Side-chain edits to an antibody Fv directed at a PepSY domain-containing protein

The target is a PepSY domain-containing protein from Alphaproteobacteria, possibly a single domain of it: MSTAVFGLFSSFGGLVANAQTSDVEDVKNLLAAQVRDQGHTCDEPQSATKEENLSKPDEEVWDLECEDATYRVKLVPDMAAEIEKIE

The starting Fv is: VH: QVHLVQSGSELKKPGASVKVSCKASGYTLGINYMKWVRQAPGQGLEWMGWISTLSGDPAYAQGFTGRFVFSLDTSVDTAFLEISSLKTEDTGIYYCATSIVTPSPEDPSDEILFDVWGRGTLVTVSS VL: QSVLTQPPSASGTPGQSVNISCSGSSSNIGSNPVYWYQQLPGTAPKLLIYRDNTRASGVPDRFSGSKSDTSASLAISGLRSEDEADYYCATRDSIRYESLFGGGTKLTVL

Folding the sequences together gives this model.
């Protein structure tokens, strides 16, 4: 379900707005790929949100919402993503 | 297969700025971060920090929180390191690096790490 | 100076074994996976060992890693002249929230 049909283009930032939309879609796809690579299902990724309060300078935490569940993904450089099903 | 291609050598005077690029090519979906590593002449490796390819947020190691800026241009899969107000002690080789982690085909609970480094960019700061 | 302490040099003769130590603390080696890198002269570092004792792809089995308490060791058996390089340990530090490299060890094969 691609609901991000926001034909919103700003002038200089038109490509920026599109890039942000692509970047959000890219993040969702990147996280889904890693969640699936580790053996989780993740049906139809819906959204990806960075959890600022849980993130640290050497550790970035994201919640990936899929149709089947929400996955908390913890990313640390040089390590496999730590994935926890939270719903 | 992922490759990191860094920009060429730089010769600068103190006080100038430099911007080193690191372009990722190949299968880039597995790249979640880009780390930067400095090596001064005859010295060891120093971890400078990393930038998340997901958020675009940089994290800097202690000692690199001032004149050093990491950035991304996701439209060309390129990470950048910019150093401002160059000093002669900034002379060294600057590496970008990342890793790809995949499940082992023999045992999916085991993970295989593929380490990927650029060849390094020599920055020389000399009067 | 590096939080992870390595001897600055090590040496051995062809066919012998050598160990390169890496000393840290409970917040780094004691709590986090250890990595080892080889750097041949004039080249980028190359990963040898990750997660304490797992060899990276293409690394000969004469390279092995181990960890006990707050110290790690890289062992190289059957030493060859092409093993002459700099070796670095690396790990995360849970208090500093950053990655660390050891100071490096220059290995000479005599």
């Amino acid at each position: 379900m691609s609901t991000a049909v926001f034909g919103l283009f700003s002038s200089f930032g038109g490509l920026v707005a599109n890039a942000q939309t692509s970047d959000v879609e890219d993040v969702k796809n990147l996280l889904a790929a890693q969640v699936r690579d580790q053996g989780h299902t993740c049906d139809e990724p819906q959204s990806a949100t960075k959890e600022e309060n849980l993130s640290k300078p050497d550790e970035e935490v994201w919640d990936l919402e899929c149709e089947d569940a929400t996955y908390r993904v913890k990313l640390v450089p040089d390590m496999a993503a730590e994935i926890e099903k939270i719903e | 297969q992922v490759h990191l291609v860094q920009s060429g050598s730089e010769l600068k005077k103190p006080g100038a700025s430099v911007k080193v690029s690191c372009k990722a090519s190949g299968y880039t979906l597995g790249i979640n971060y880009m780390k930067w590593v400095r090596q001064a002449p005859g010295q060891g490796l120093e971890w400078m920090g990393w930038i998340s390819t997901l958020s675009g947020d940089p994290a800097y190691a202690q000692g690199f929180t001032g004149r050093f800026v990491f950035s991304l241009d996701t439209s060309v899969d390129t990470a950048f390191l910019e150093i401002s107000s160059l000093k002669t002690e900034d002379t060294g080789i600057y590496y970008c690096a990342t890793s790809i982690v995949t499940p082992s085909p023999e045992d999916p609970s085991d993970e295989i790490l593929f380490d990927v480094w650029g060849r390094g960019t020599l920055v020389t700061v000399s009067s | 100076q590096s939080v992870l302490t390595q001897p600055p040099s090590a040496s051995g003769t062809p066919g012998q074994s050598v160990n390169i130590s890496c000393s840290g603390s409970s917040s780094n080696i004691g709590s986090n996976p250890v990595y080892w890198y080889q750097q041949l002269p004039g080249t980028a570092p190359k990963l040898l060992i990750y997660r304490d004792n797992t060899r990276a792809s293409g690394v000969p089995d004469r390279f092995s890693g181990s960890k006990s308490d707050t110290s790690a060791s890289l062992a190289i058996s059957g030493l060859r002249s092409e093993d002459e390089a700099d070796y670095y340990c690396a790990t995360r530090d849970s208090i500093r929230y950053e990655s660390l490299f050891g100071g490096g060890t220059k290995l000479t094969v005599l």

Numbering runs sequentially along each chain. Binder residues carry the prefix VH or VL, and unprefixed residues belong to the target. All structures and binding effects are computed, not measured, and may be mistaken.

The site combines a hydrophobic patch, where helical Leu30 meets strand residues Trp62 and Leu75, with two loop segments, Lys56 to Asp58 and Val76 to Ala80. Gln34, Gln38, Lys50 and Glu60 add polar groups. Each round edits the parent sequence, the best design so far, and is judged against it.

Round 1. VH L54I leaves predicted binding essentially unchanged. In CDR-H2, the leucine rests against Leu30, Trp62 and Leu75. Isoleucine keeps these partners and adds Val27, but the pose shifts and VH Leu29 leaves Leu30. The patch appears to accept either isomer, and the edit is not kept.

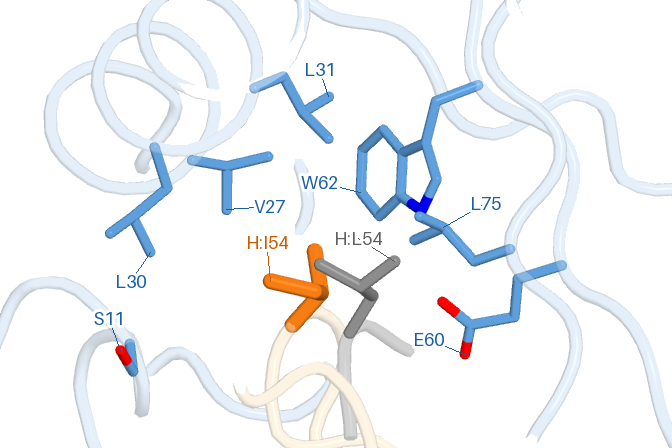
VH L54I near Val27, Leu30, Trp62 and Leu75, with the old side chain in gray, the new in orange and target residues in blue. The close-ups each come from a single predicted structure, whose polar contacts are dashed; a bond that most other predictions lack is treated as absent in the text.

Round 2. With VH S52R, predicted affinity is lower. The CDR-H2 serine hydrogen-bonds to Glu60, whereas the arginine variant cannot be placed reliably. Although its charge complements glutamate, arginine is probably too long for a space that serine spans.

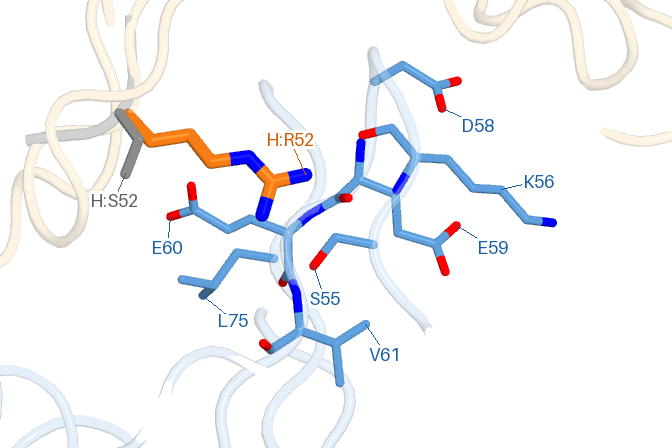
VH S52R, overlaid on the parent pose, near Asp58, Glu59 and Glu60.

Round 3. VH S55T comes out far behind in the prediction. This CDR-H2 serine also hydrogen-bonds to Glu60, and no dependable pose emerges with threonine. Since the hydroxyl is preserved, the added methyl may crowd the interface or strain the loop.

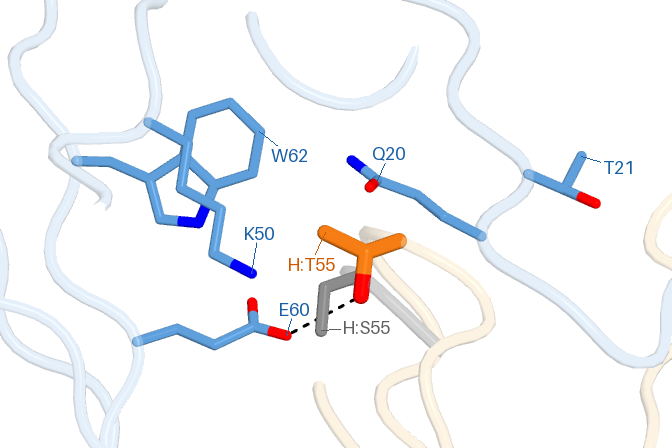
VH S55T near Lys50, Glu60 and Trp62.

Round 4. VH S55K and VL Y97Q together reduce predicted binding sharply. They replace the serine bonded to Glu60 and the CDR-L3 ring lying against Lys56, Pro57 and Asp58, and the complex becomes uncertain. Excess bulk at the first position or lost packing at the second could be responsible.

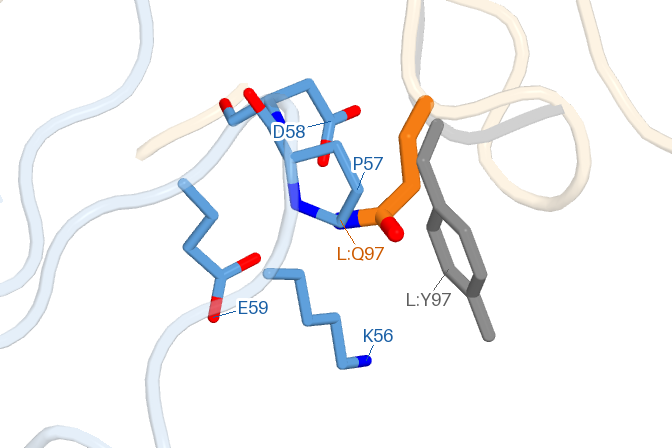
VL Y97Q, overlaid on the parent pose, beside Lys56, Pro57 and Asp58.

Round 5. For VH K35A with VH L54V, predicted affinity is much lower. Alanine cannot form the CDR-H1 lysine's salt bridge to Asp78, and valine has less reach toward Leu30, Trp62 and Leu75. No convincing pose results, and the two effects cannot be separated.

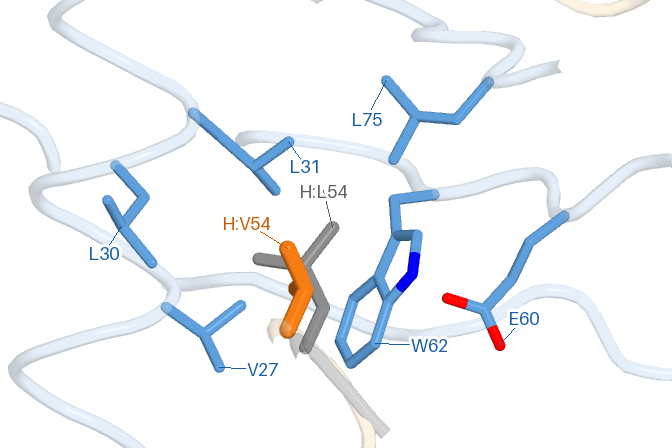
VH L54V, overlaid on the parent pose, facing Leu30, Trp62 and Leu75.

Round 6. VH D57Y with VH S99T comes out about level in the prediction. The CDR-H2 aspartate forms a salt bridge with Lys50 but sits near the like charge of Glu60; tyrosine only grazes them. In CDR-H3, threonine preserves the serine's hydrogen bond to Asp78 and adds packing there, in a shifted pose. Losing an attraction along with a repulsion may roughly cancel. Neither edit is retained.

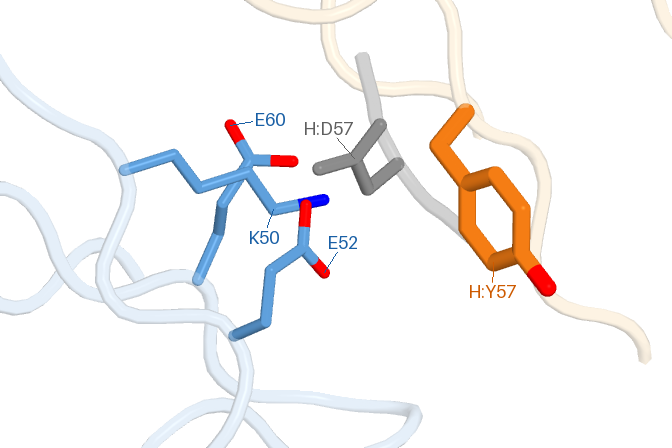
VH D57Y near Lys50, Glu52 and Glu60.

Round 7. Combining VH Y33L with VL D93G greatly reduces predicted binding, leaving no reliable pose. The CDR-H1 tyrosine lies on Pro77 and hydrogen-bonds to the side chain and backbone of Asp78, while the CDR-L3 aspartate hardly reaches Asp58. Loss of the ring is the more obvious suspect, though glycine could also loosen its loop.

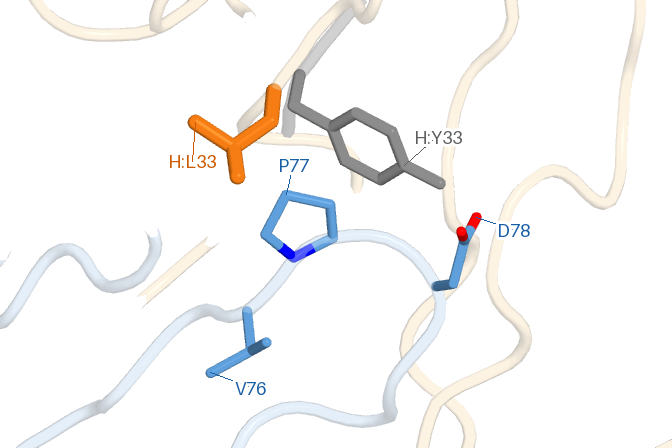
VH Y33L, overlaid on the parent pose, beside Val76, Pro77 and Asp78.

Round 8. The pair VH Y33E and VH S55K falls far behind in the prediction. Glutamate puts a negative charge where the tyrosine bonded to Asp78, and lysine again replaces the small serine at Glu60. The binding mode is unresolved, and either edit might account for the decline.

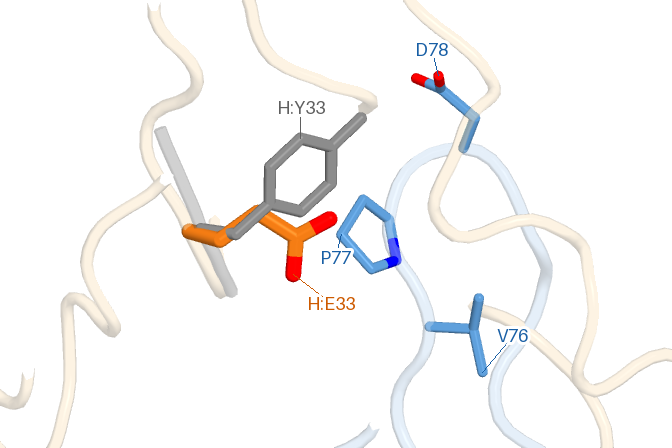
VH Y33E, overlaid on the parent pose, beside Val76, Pro77 and Asp78.

Round 9. After VH L29M, predicted affinity is about the same. Like the CDR-H1 leucine, methionine contacts Leu30; it also reaches Asn29, and its backbone hydrogen-bonds to Gln34. These additions bring no evident advantage, so the parent sequence stands.

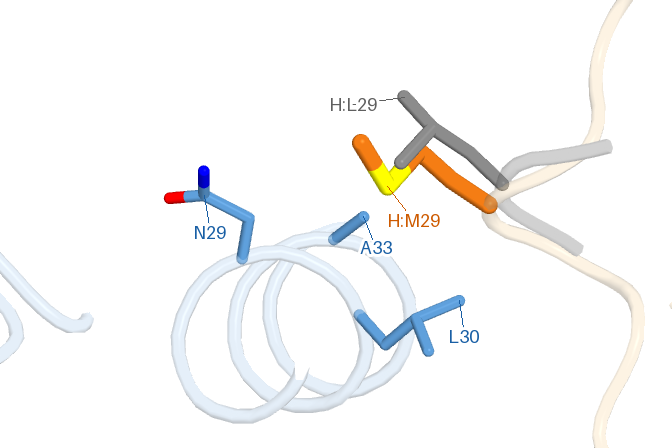
VH L29M near Asn29, Leu30 and Ala33.

Round 10. VH L54K with VH S99Y reduces predicted binding. Lysine keeps the leucine's hydrophobic partners and adds Leu31, but brings a charge to a nonpolar patch. Tyrosine trades the serine's hydrogen bond to Asp78 for packing on Pro77 and Asp78. As the pose moves, VH Lys35 loses its salt bridge, VH Tyr33 its bond to the Asp78 backbone, and VH Trp50 its contact with Pro77. The new ring plausibly disrupts this network, although neither edit is tested alone.

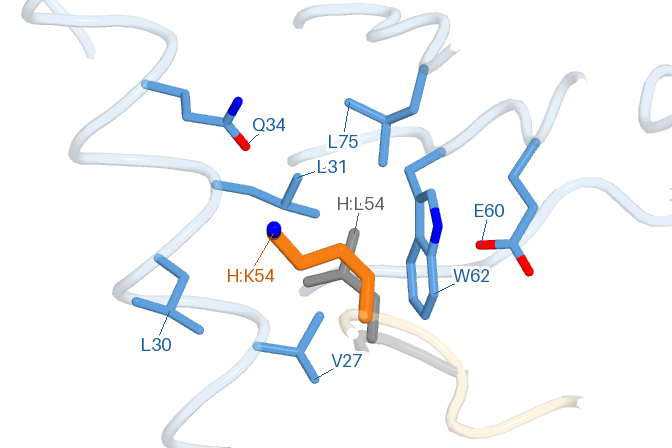
VH L54K near Leu30, Leu31, Trp62 and Leu75.

Round 11. Predicted binding is effectively unchanged by VH L113I. The CDR-H3 leucine only brushes Asp78, and isoleucine makes no consistent contact in the shifted pose. Little seems to depend on this exchange, which is set aside.

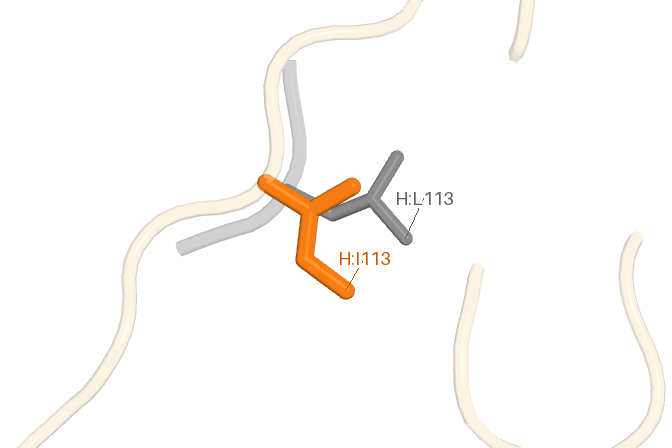
VH L113I, with the parent overlaid on the new pose and no target residue close enough to draw.

Round 12. VL R92Y comes out behind in the prediction. The CDR-L3 arginine forms salt bridges with Asp58 and Glu59, despite nearby Lys56. Tyrosine still packs against Asp58 and hydrogen-bonds to it, but the pose changes: VH Trp50 loses its bond to the Pro57 backbone and VL Tyr97 leaves Lys56, while VH Thr74 meets Ser22. A neutral donor seems an incomplete substitute for the charge.

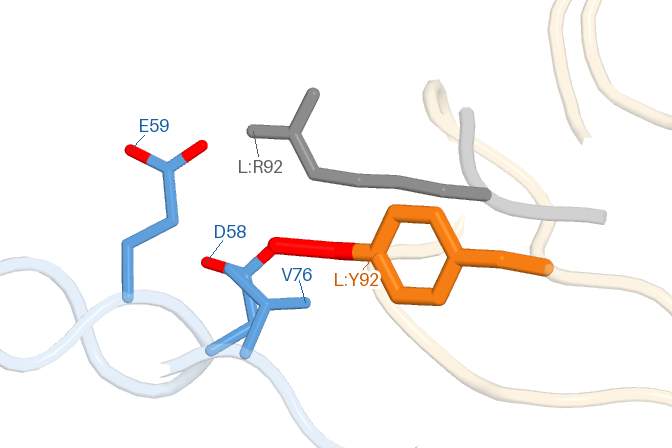
VL R92Y near Asp58, Glu59 and Val76.

Round 13. VH G30V makes no appreciable difference to predicted affinity. The CDR-H1 glycine scarcely meets Gln34, and valine finds no lasting partner. The added hydrophobic surface apparently goes unused, and the glycine stays.

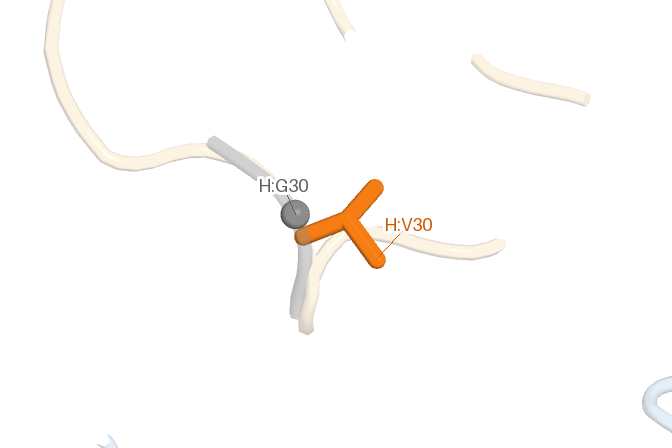
VH G30V, with the parent overlaid on the new pose and no target residue within drawing range.

Round 14. With VL R92D, predicted affinity is far lower and the pose is undetermined. A carboxylate replaces the arginine paired with Asp58 and Glu59, probably turning attraction into repulsion. The order of arginine, then tyrosine, then aspartate fits a preference for positive charge.

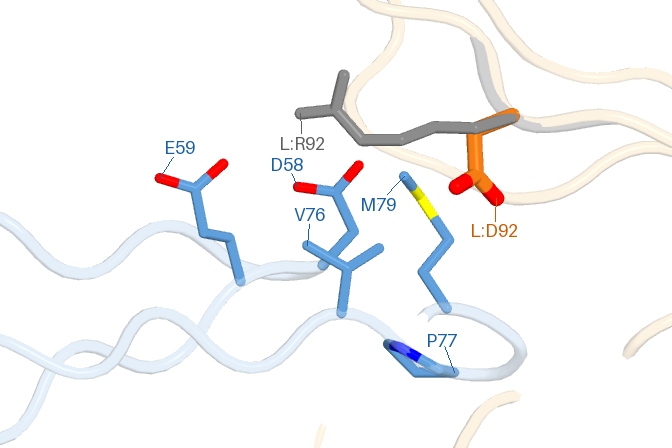
VL R92D, overlaid on the parent pose, near Asp58 and Glu59.

Round 15. VH S55G finishes roughly even in the prediction and is not adopted. The hydrogen bond to Glu60 disappears, and in the shifted pose glycine merely skims Gln20, Ser22, Glu60 and Trp62. Given the results with threonine and, less cleanly, lysine, small size seems to matter more here than the hydroxyl.

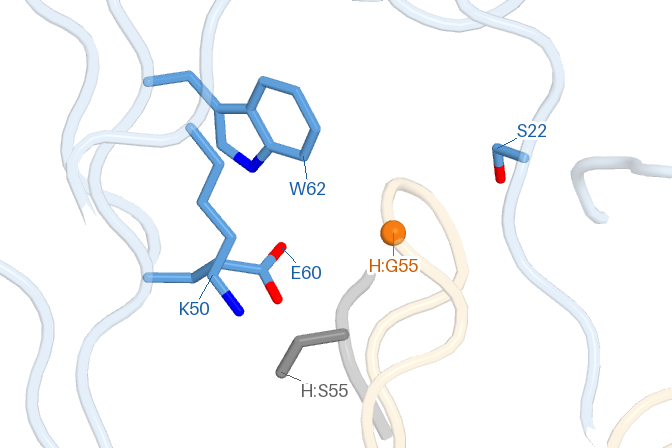
VH S55G near Ser22, Glu60 and Trp62.

Round 16. Predicted binding is reduced by VL Y35E. The CDR-L1 tyrosine packs against Asp78 and hydrogen-bonds to its backbone; the glutamate variant has no trustworthy pose. Removing the ring and placing one acid beside another are both likely costs.

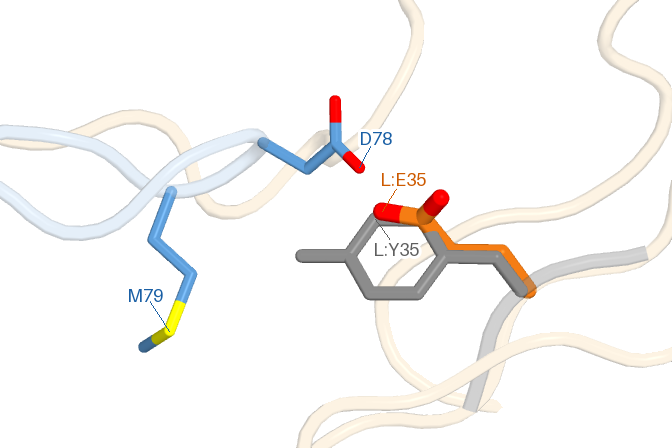
VL Y35E, overlaid on the parent pose, beside Asp78 and Met79.

Round 17. VH E111Q improves predicted binding and enters the parent sequence. The CDR-H3 glutamate hydrogen-bonds to Gln38 and rests on Ala80. Glutamine packs against both without that bond, and the VH Leu54 backbone gains a hydrogen bond to Ser22. The local contacts do not readily explain the gain, but shedding a negative charge may help against this acidic target.

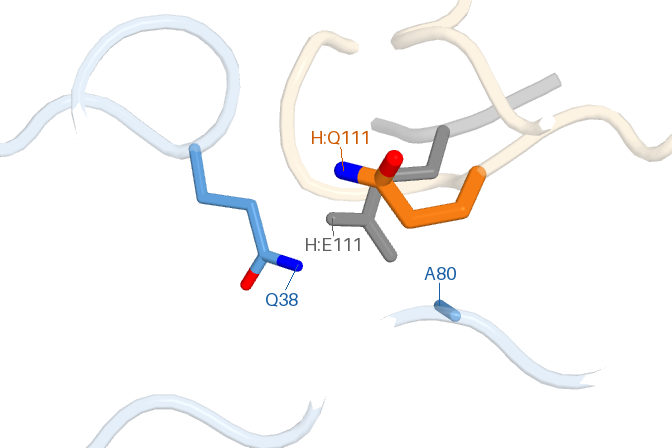
VH E111Q near Gln38 and Ala80.

Round 18. VH Y33W with VH P103R comes out ahead in the prediction, and both edits are carried forward. Tryptophan gives up the tyrosine's hydrogen bonds to Asp78 but spreads across Leu75, Val76 and Pro77. In CDR-H3, arginine hydrogen-bonds to Gln38, where proline had touched Asp37. The pose shifts, bringing VH Ile31 onto Leu30, Leu31 and Leu75. Meanwhile VH Leu29 leaves Leu30, VH Asn32 loses its bond to Gln34, and VL Pro33 leaves Met79. Broader hydrophobic packing and added positive charge may both contribute; neither edit can be credited alone.

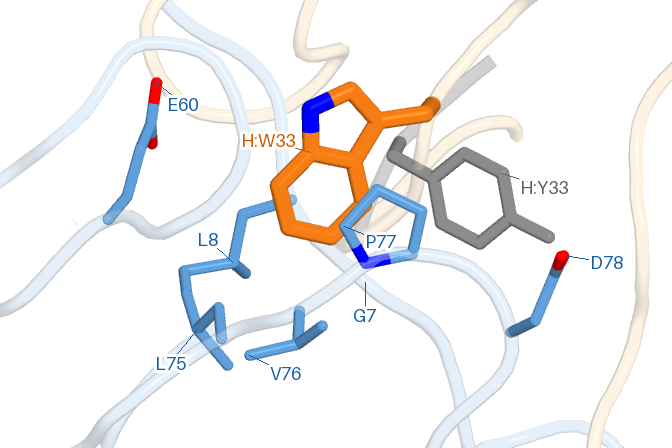
VH Y33W near Leu75, Val76, Pro77 and Asp78.

The best design carries VH Y33W, P103R and E111Q. Its predicted binding is much improved over the start, with moderate confidence in the modelled interface. Its sequence is: VH: QVHLVQSGSELKKPGASVKVSCKASGYTLGINWMKWVRQAPGQGLEWMGWISTLSGDPAYAQGFTGRFVFSLDTSVDTAFLEISSLKTEDTGIYYCATSIVTRSPEDPSDQILFDVWGRGTLVTVSS VL: QSVLTQPPSASGTPGQSVNISCSGSSSNIGSNPVYWYQQLPGTAPKLLIYRDNTRASGVPDRFSGSKSDTSASLAISGLRSEDEADYYCATRDSIRYESLFGGGTKLTVL

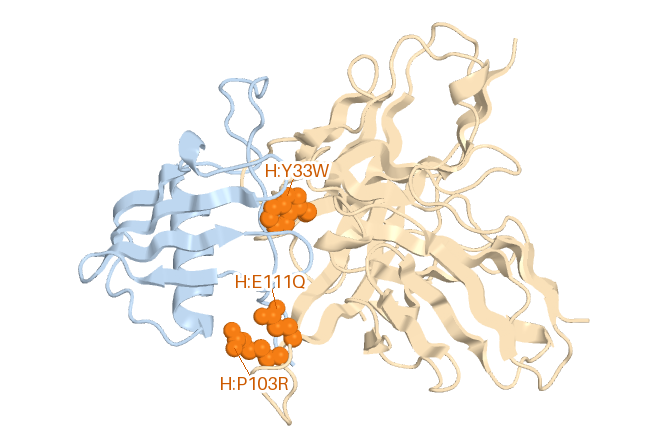
The final complex, with the target in pale blue, the binder in pale orange and side chains that differ from the start as orange spheres.

The predictions favor a binder that surrounds Asp78 with complementary groups: a positive charge at VH Lys35, a small hydroxyl at VH Ser99 and an aromatic hydrogen-bond donor at VL Tyr35. Asp58 calls for a positive partner at VL Arg92, with VH Trp50 and VL Tyr97 lying against Pro57. The patch of Val27, Leu30, Leu31, Trp62 and Leu75 suits aliphatic side chains at VH Ile31 and VH Leu54, and a large aromatic at VH position 33 covers Leu75 to Pro77. Near Glu60, serine suits VH position 52, and serine or glycine VH position 55. Toward Gln38 and Ala80, neutral glutamine is preferred to glutamate at VH position 111, while the support for VH Arg103 and VH Trp33 is joint.

The predictions argue most clearly against acids facing Asp58 or Asp78 and against larger side chains at VH positions 52 and 55, even when their charge complements Glu60. Paired edits also caution against removing VH Lys35, losing the ring at VH position 33 or VL position 97, and crowding VH position 99.